A phenylalanine on a loop, followed directly by two lysines, marked the site addressed on the ribonuclease P protein component from Ignavibacteria. The binder was a helical miniprotein of 73 residues. All structures and binding outcomes were computed, and none was tested experimentally.

Target sequence: MKQFGLSTVEKLKRRNEIKKVISFGTTIFSADKKIKAIYFVEENQEKTAVKITPAVFKKLGCAVWRNRIKRLIRESYRLNKHELILKSTRKKKDLKIIFSPQNINEKTNKHVKLDEILPGMLDVINKIKEKI

Starting binder sequence: DDEENENEALMFYLLNLVQDLINEGKGREAFILLRGIVQFTAPGEDYVTDAQRRRMKRLARKIMKQLKQQQQQ

Structure prediction before any mutation:
Amino acid sequence: MKQFGLSTVEKLKRRNEIKKVISFGTTIFSADKKIKAIYFVEENQEKTAVKITPAVFKKLGCAVWRNRIKRLIRESYRLNKHELILKSTRKKKDLKIIFSPQNINEKTNKHVKLDEILPGMLDVINKIKEKI
Amino acid sequence: DDEENENEALMFYLLNLVQDLINEGKGREAFILLRGIVQFTAPGEDYVTDAQRRRMKRLARKIMKQLKQQQQQ
Repeated sequence: MKQFGLSTVEKLKRRNEIKKVISFGTTIFSADKKIKAIYFVEENQEKTAVKITPAVFKKLGCAVWRNRIKRLIRESYRLNKHELILKSTRKKKDLKIIFSPQNINEKTNKHVKLDEILPGMLDVINKIKEKI
Repeated sequence: DDEENENEALMFYLLNLVQDLINEGKGREAFILLRGIVQFTAPGEDYVTDAQRRRMKRLARKIMKQLKQQQQQ
């Protein structure tokens, strides 16, 4: 995997896959209530993948601000994805995750930094890891 | 890239799909999808446009009407 970002196989972009996560996924929240995750788990005996995408709604801030949040979410995931991917592979589970900010918007968090996002991301990643 | 347009296009696609499921008589599937959309847009009203909120409410009413009719057959 490239150290700067997510490979194509790690990106959740197909509309049918996102629909499945939204329809049948499980919603969890970080303890600090700053991150929501919706994840969908399937058995896959042949090949497993963990695909993720950030979702930051338009009303939370301007495009520059929203893109910064998306980058911080991706960075937080990239830094903490290893054990989740290993367990997904060991348990033969395909995993699709949507991460969203909660209780964070441009008005209240204008200059968002990684240390504001990372603890919540780590918490939801660990919660997902414990459930698969 | 322009991920903001992707999110709005996704919402349009998902709400259209709910309508399509209703039109096909698949009220239970429409309910499941709409419930998922509501959770996806949580904490709710402040994260969707007024037009999206009104459409979601209209779709919810149509789904409930269809499910009641299907249970009475």

Each mutant was made from, and compared with, the best design up to that point, called the reference. The starting design served as the first reference.

For N7K with P43S, the predicted binding verdict was unfavorable. In the binder's N-terminal loop, Asn7 had hydrogen-bonded to the backbone of target Val56, while Pro43, in the loop after helix 2, had only grazed target Gln102. The mutant could not be placed reliably on the target. A long lysine may have been unable to reproduce the short amide's bond, although the two mutations were not separated.

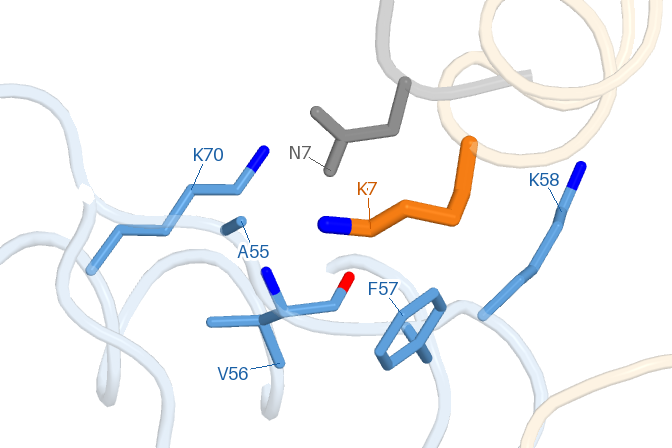
The N7K site, with the old side chain in gray, the new one in orange, and target Ala55, Val56, Phe57, Lys58 and Lys70 in blue. Here and below, any dashes link polar atoms that lie close in one sampled model; the text goes by what most predictions agree on, which may be fewer bonds.

The predicted affinity of the L17M, I37P and V48T mutant decreased sharply. Binder Leu17 in helix 1 had rested on target Lys19, Ile37 in helix 2 had brushed target Ile22, and the backbone of loop residue Val48 had bonded to target Lys59. No dependable binding mode remained. Proline lacks the amide hydrogen needed within a helix, so distortion of helix 2 was a plausible contributor.

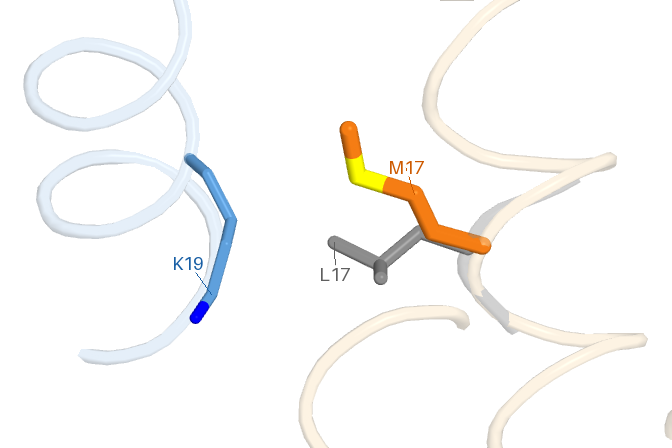
L17M beside target Lys19, with the mutant laid onto the reference pose.

Taken together, M11L, L14V and L17P appeared to disfavor modelled binding strongly. All lay in helix 1, where Met11 had packed against target Phe57 and both leucines against target Lys19. The mutant's position on the target was uncertain. An internal proline and a β-branched valine could both have weakened the helix that presented these side chains.

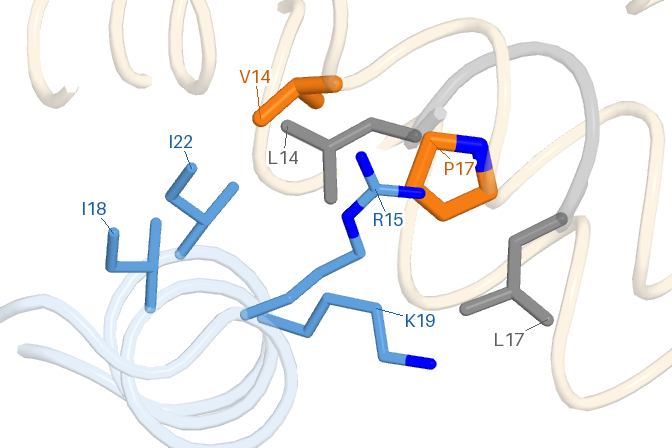
L17P and L14V with target Arg15, Ile18, Lys19 and Ile22.

In predicted binding, the E3K, A9L and L10M mutant was essentially unchanged. Loop residue Glu3 had formed a salt bridge with target Arg74 and a backbone hydrogen bond to target Lys70, whereas Lys3 merely skimmed Lys70. Leu9 lost the alanine's faint contact with target Arg15, and Met10 preserved the packing of helix 1 on target Ile18. New hydrogen bonds, from binder Asn7 to target Lys70 and from binder Glu8 to the backbone of target Lys58, may have offset the losses.

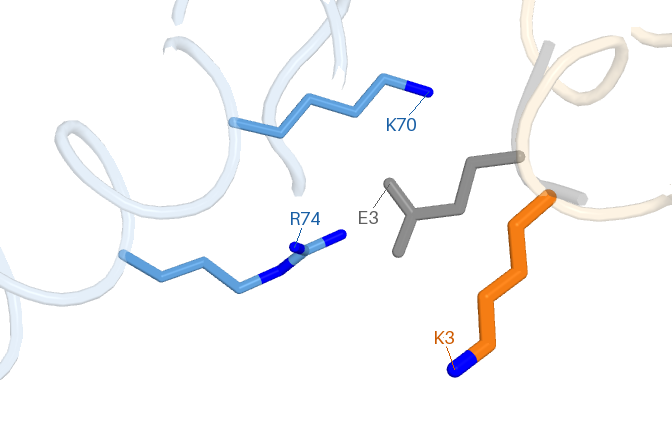
E3K with target Lys70 and Arg74.

E4Q, E8Y and F40G were expected to make the binder far inferior to the reference. Loop residues Glu4 and Glu8 had touched target Ala63 and, lightly, Lys58. Phe40 in helix 2 had sat among target Ile22, Ile38, Ala55, Phe57 and Ile98, its backbone bonded to target Lys36. Glycine would leave this hydrophobic pocket empty and loosen the helix, a likely reason why no convincing complex emerged, though the other mutations may have contributed.

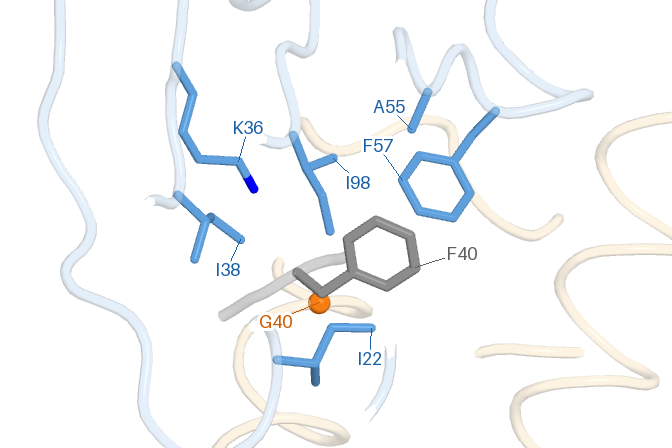
F40G laid onto the reference pose, among target Ile22, Lys36, Ile38, Ala55, Phe57 and Ile98.

For E3R, I32V and Y47F, the computed verdict was strongly unfavorable. Besides the polar contacts of Glu3, the reference had Ile32 of helix 2 against target Ser23 and Phe24, and loop residue Tyr47 against target Phe57 and Leu60. The mutant had no reliable placement. Since a positive charge at position 3 had been tolerated earlier, the shorter valine or the missing tyrosine hydroxyl seemed the likelier cause.

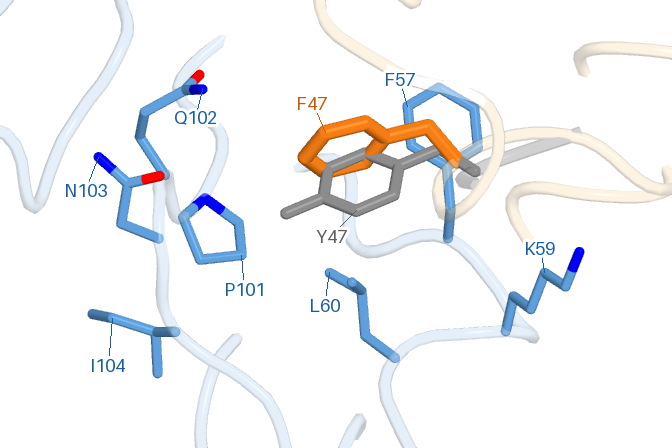
Y47F with target Phe57, Lys59, Leu60 and Pro101 to Ile104.

The predicted affinity of the E3I, P43E and D46N mutant decreased. Among these loop residues, Ile3 gave up the bonds to target Lys70 and Arg74, while Glu43 gained packing on target Phe29 and a backbone hydrogen bond to target Gln102. Asn46, like the aspartate, hardly reached target Lys59. The gains at position 43 may not have made up for the lost polar contacts.

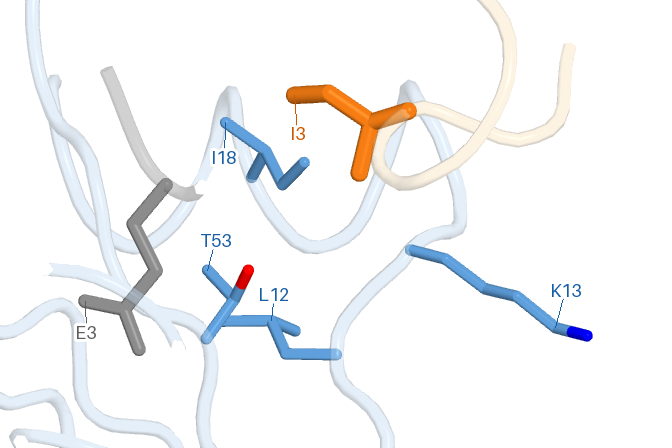
E3I with target Leu12, Lys13, Ile18 and Thr53, the old binder laid onto the new pose.

As a set, Y13V, L17M and A42Q appeared neutral for modelled binding. In helix 1, Val13 still met target Arg15, and Met17 reached that arginine as well as target Lys19. The backbone bonds from binder Gln39 and loop position 42 to target Lys36 disappeared. Meanwhile, binder Leu14 moved from target Lys19 to Ile22, and binder Asn7 gained a bond to the backbone of target Pro54. Gains and losses apparently balanced, and the reference was kept.

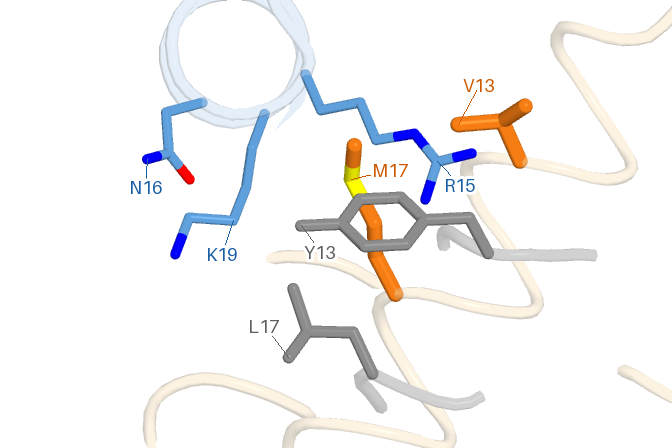
L17M and Y13V with target Arg15, Asn16 and Lys19.

In predicted binding, the M11I and L33K mutant was severely impaired. Met11 had lain against target Phe57, and Leu33 in helix 2 had loosely faced target Lys19, Ile22 and Ser23. No trustworthy arrangement was found for the mutant. Lysine may have been repelled by this basic target helix, or the branched isoleucine may have fitted Phe57 less well than flexible methionine.

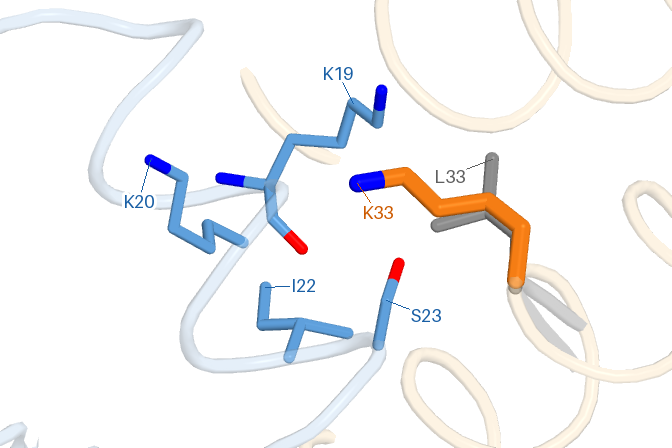
L33K laid onto the reference pose, near target Lys19, Lys20, Ile22 and Ser23.

E4H, D20E and G44T were expected to make the binder superior to the reference. His4 exchanged packing on target Ala63 for a glancing contact with target Lys70, while position 20 in helix 1 and loop position 44 had no stable partner before or after. Binder Arg53 no longer lay close to target Lys59, which may have relieved repulsion, but the contacts otherwise explained little. This mutant became the reference.

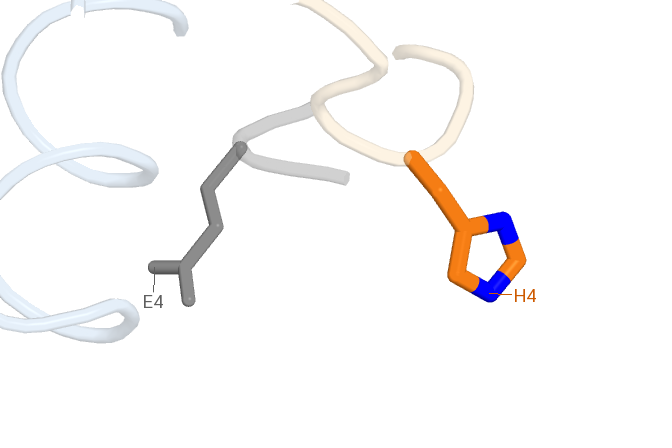
E4H, with the old binder laid onto the new pose and no target residue near enough to draw.

For A9F with E45M, the predicted verdict was strongly unfavorable. Both loop positions lost their partners: Ala9 had grazed target Arg15, and the backbone of Glu45 had bonded to target Lys59. Binder Asn7, Leu10 and Leu14 also let go of target Val56, Ile18 and Lys19, respectively. The spread of these losses suggested that helix 1 had been unseated, despite a new salt bridge between binder Glu8 and target Arg66.

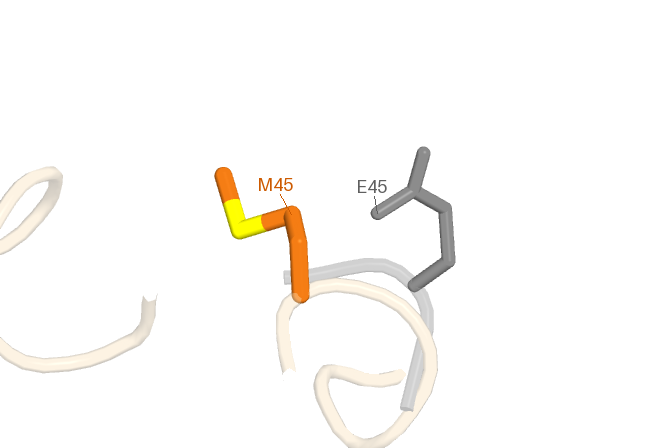
E45M, with no target residue close enough to be shown.

The predicted affinity of the D2K and L10P mutant increased, and the binder shifted on the target. Loop residue Asp2 had lacked a steady partner, but Lys2 lay against target Arg15 and bonded to it backbone to backbone. Position 10 moved from target Ile18 to Ala55, Val56 and Phe57. Proline was probably accommodated because it began helix 1, where no amide hydrogen is needed. Binder Tyr13 now covered target Ile18 and binder Glu20 formed a salt bridge with target Arg15, although the Asn7 bond to target Val56 was lost. Both mutations were carried forward.

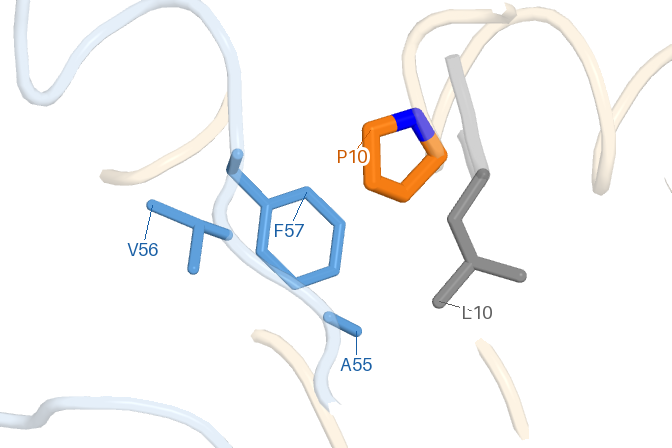
L10P with target Ala55, Val56 and Phe57, the old binder laid onto the new pose.

Taken together, N5D, F12D and D46E appeared to favor modelled binding. Neither loop position 5 nor position 12 in helix 1 held a steady target contact before or after. Glu46 surrendered the aspartate's salt bridge and backbone bond to target Lys59, but the backbone of binder Glu45 took up that lysine, and binder Asp1 settled against target Arg15. Added negative charge may have suited the basic target surface, as the direct contacts gave no clear explanation. This mutant became the reference.

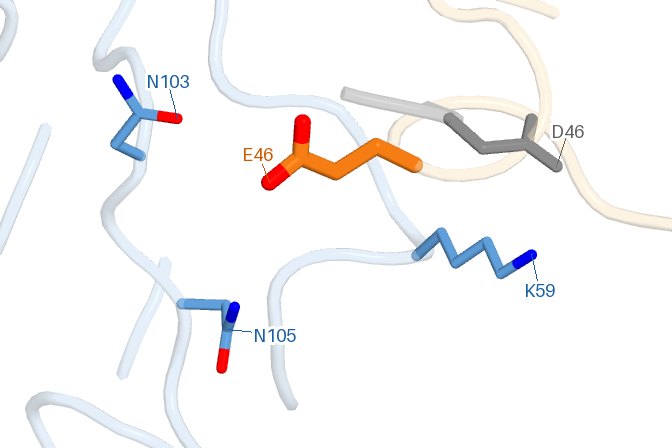
D46E with target Lys59, Asn103 and Asn105.

In predicted binding, the H4Q, P10Y and F40R mutant was greatly impaired. Gln4 retained the histidine's main-chain bond with target Lys13, and Tyr10 kept target Ala55 and Phe57 but not Val56. Arg40 still touched target Ile38, yet abandoned Ala37, Phe57, Ile98 and Ser100, instead hydrogen-bonding to target Thr27 and the backbones of Ile22 and Gly25. These polar bonds probably could not replace aromatic packing, although F40R was not tested alone.

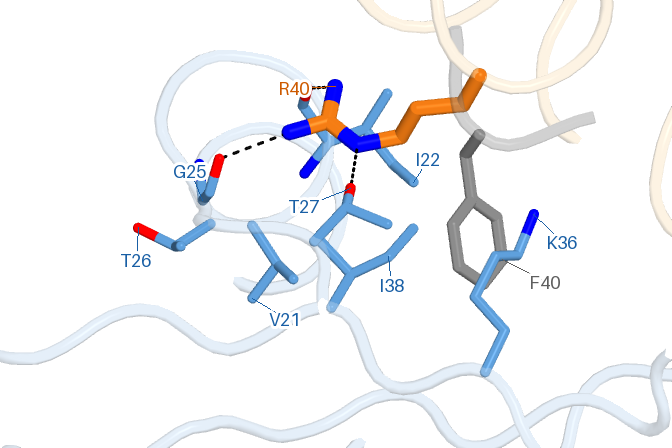
F40R with target Val21, Ile22, Gly25, Thr26, Thr27, Lys36 and Ile38.

Y13L, L17Q and I32S were expected to leave the binder far inferior to the reference. Each helical position kept only part of its footprint: Leu13 lost target Ile18, Gln17 lost target Arg15, and Ser32 lost target Ser23. Binder Asp1 also left Arg15, while binder Tyr47 gained contacts with target Lys36 and Pro101. Smaller or more polar side chains presumably covered the target helix less effectively.

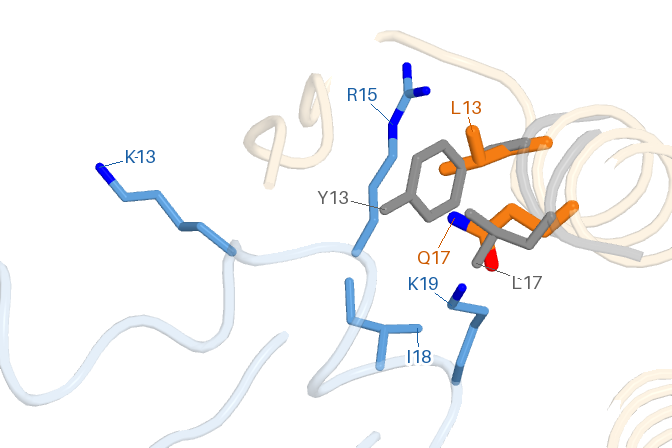
L17Q and Y13L with target Lys13, Arg15, Ile18 and Lys19.

For L33I with F40D, the computed verdict was strongly unfavorable. In helix 2, Leu33 had packed against target Lys19 and Ile22, and Phe40 had filled the hydrophobic pocket. The mutant could not be positioned with confidence. Burying a short carboxylate is costly, and the result agreed with the other Phe40 replacements, though an effect of branching at position 33 could not be excluded.

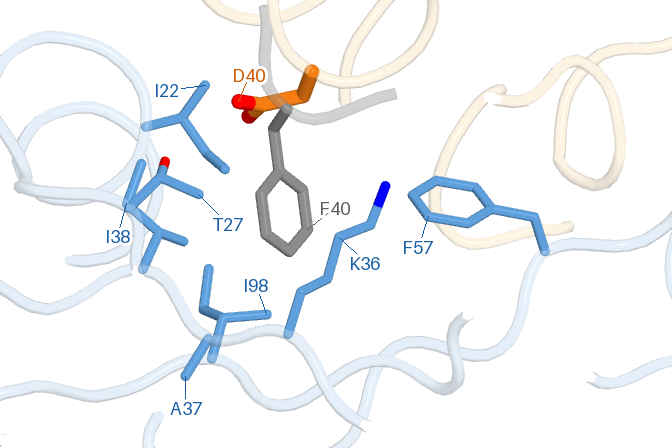
F40D laid onto the reference pose, among target Ile22, Thr27, Lys36, Ala37, Ile38, Phe57 and Ile98.

The predicted affinity of the L21E and L33M mutant decreased. Leu21 in helix 1 had leaned on target Lys19, and Glu21 formed a salt bridge with it instead. Met33 kept the leucine's contacts with target Lys19 and Ile22, and binder Leu14 gained packing on Ile22. The contacts did not readily explain the decline, although an exposed salt bridge may have been worth less than the nonpolar contact it replaced.

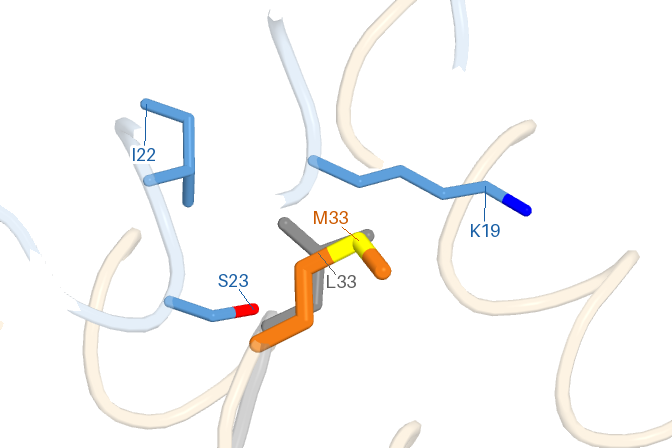
L33M with target Lys19, Ile22 and Ser23.

The best design overall was therefore the reference carrying D2K, E4H, N5D, L10P, F12D, D20E, G44T and D46E. Its interface was confidently modelled, and its predicted binding was far better than that of the starting design.

Final binder sequence: DKEHDENEAPMDYLLNLVQELINEGKGREAFILLRGIVQFTAPTEEYVTDAQRRRMKRLARKIMKQLKQQQQQ

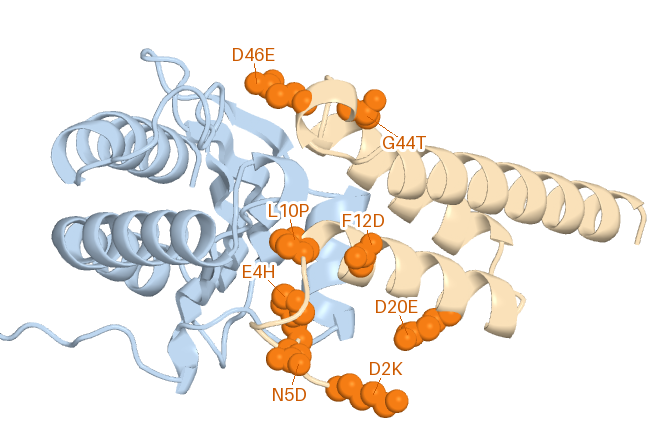
The final complex, with the target in pale blue, the binder in pale orange, and side chains that differ from the start as orange spheres.

Overall, the predictions favored a binder that placed an aromatic side chain, Phe40, in the pocket formed by target Ile38, Phe57 and Ile98, and surrounded Phe57 with binder Pro10, Met11, Thr41 and Tyr47. They also favored sizeable, mostly nonpolar residues (Tyr13, Leu17, Leu21, Ile32 and Leu33) along the target helix from Arg15 to Phe24, with valine at 13 and methionine at 17 tolerated in an earlier background. At the edges, the preferred design bonded its backbone to target Lys13, Arg15, Lys36, Lys59 and Lys70, and paired acidic Glu3 and Glu20 with target Lys13 and Arg15.

Because mutations always came in groups, the features to avoid remained inferences. The predictions disfavored mutants with glycine or a charged residue at binder position 40, proline inside a helix rather than at its start, or polar replacements for the nonpolar residues at positions 17, 21, 32 and 33, even when these added a hydrogen bond or salt bridge.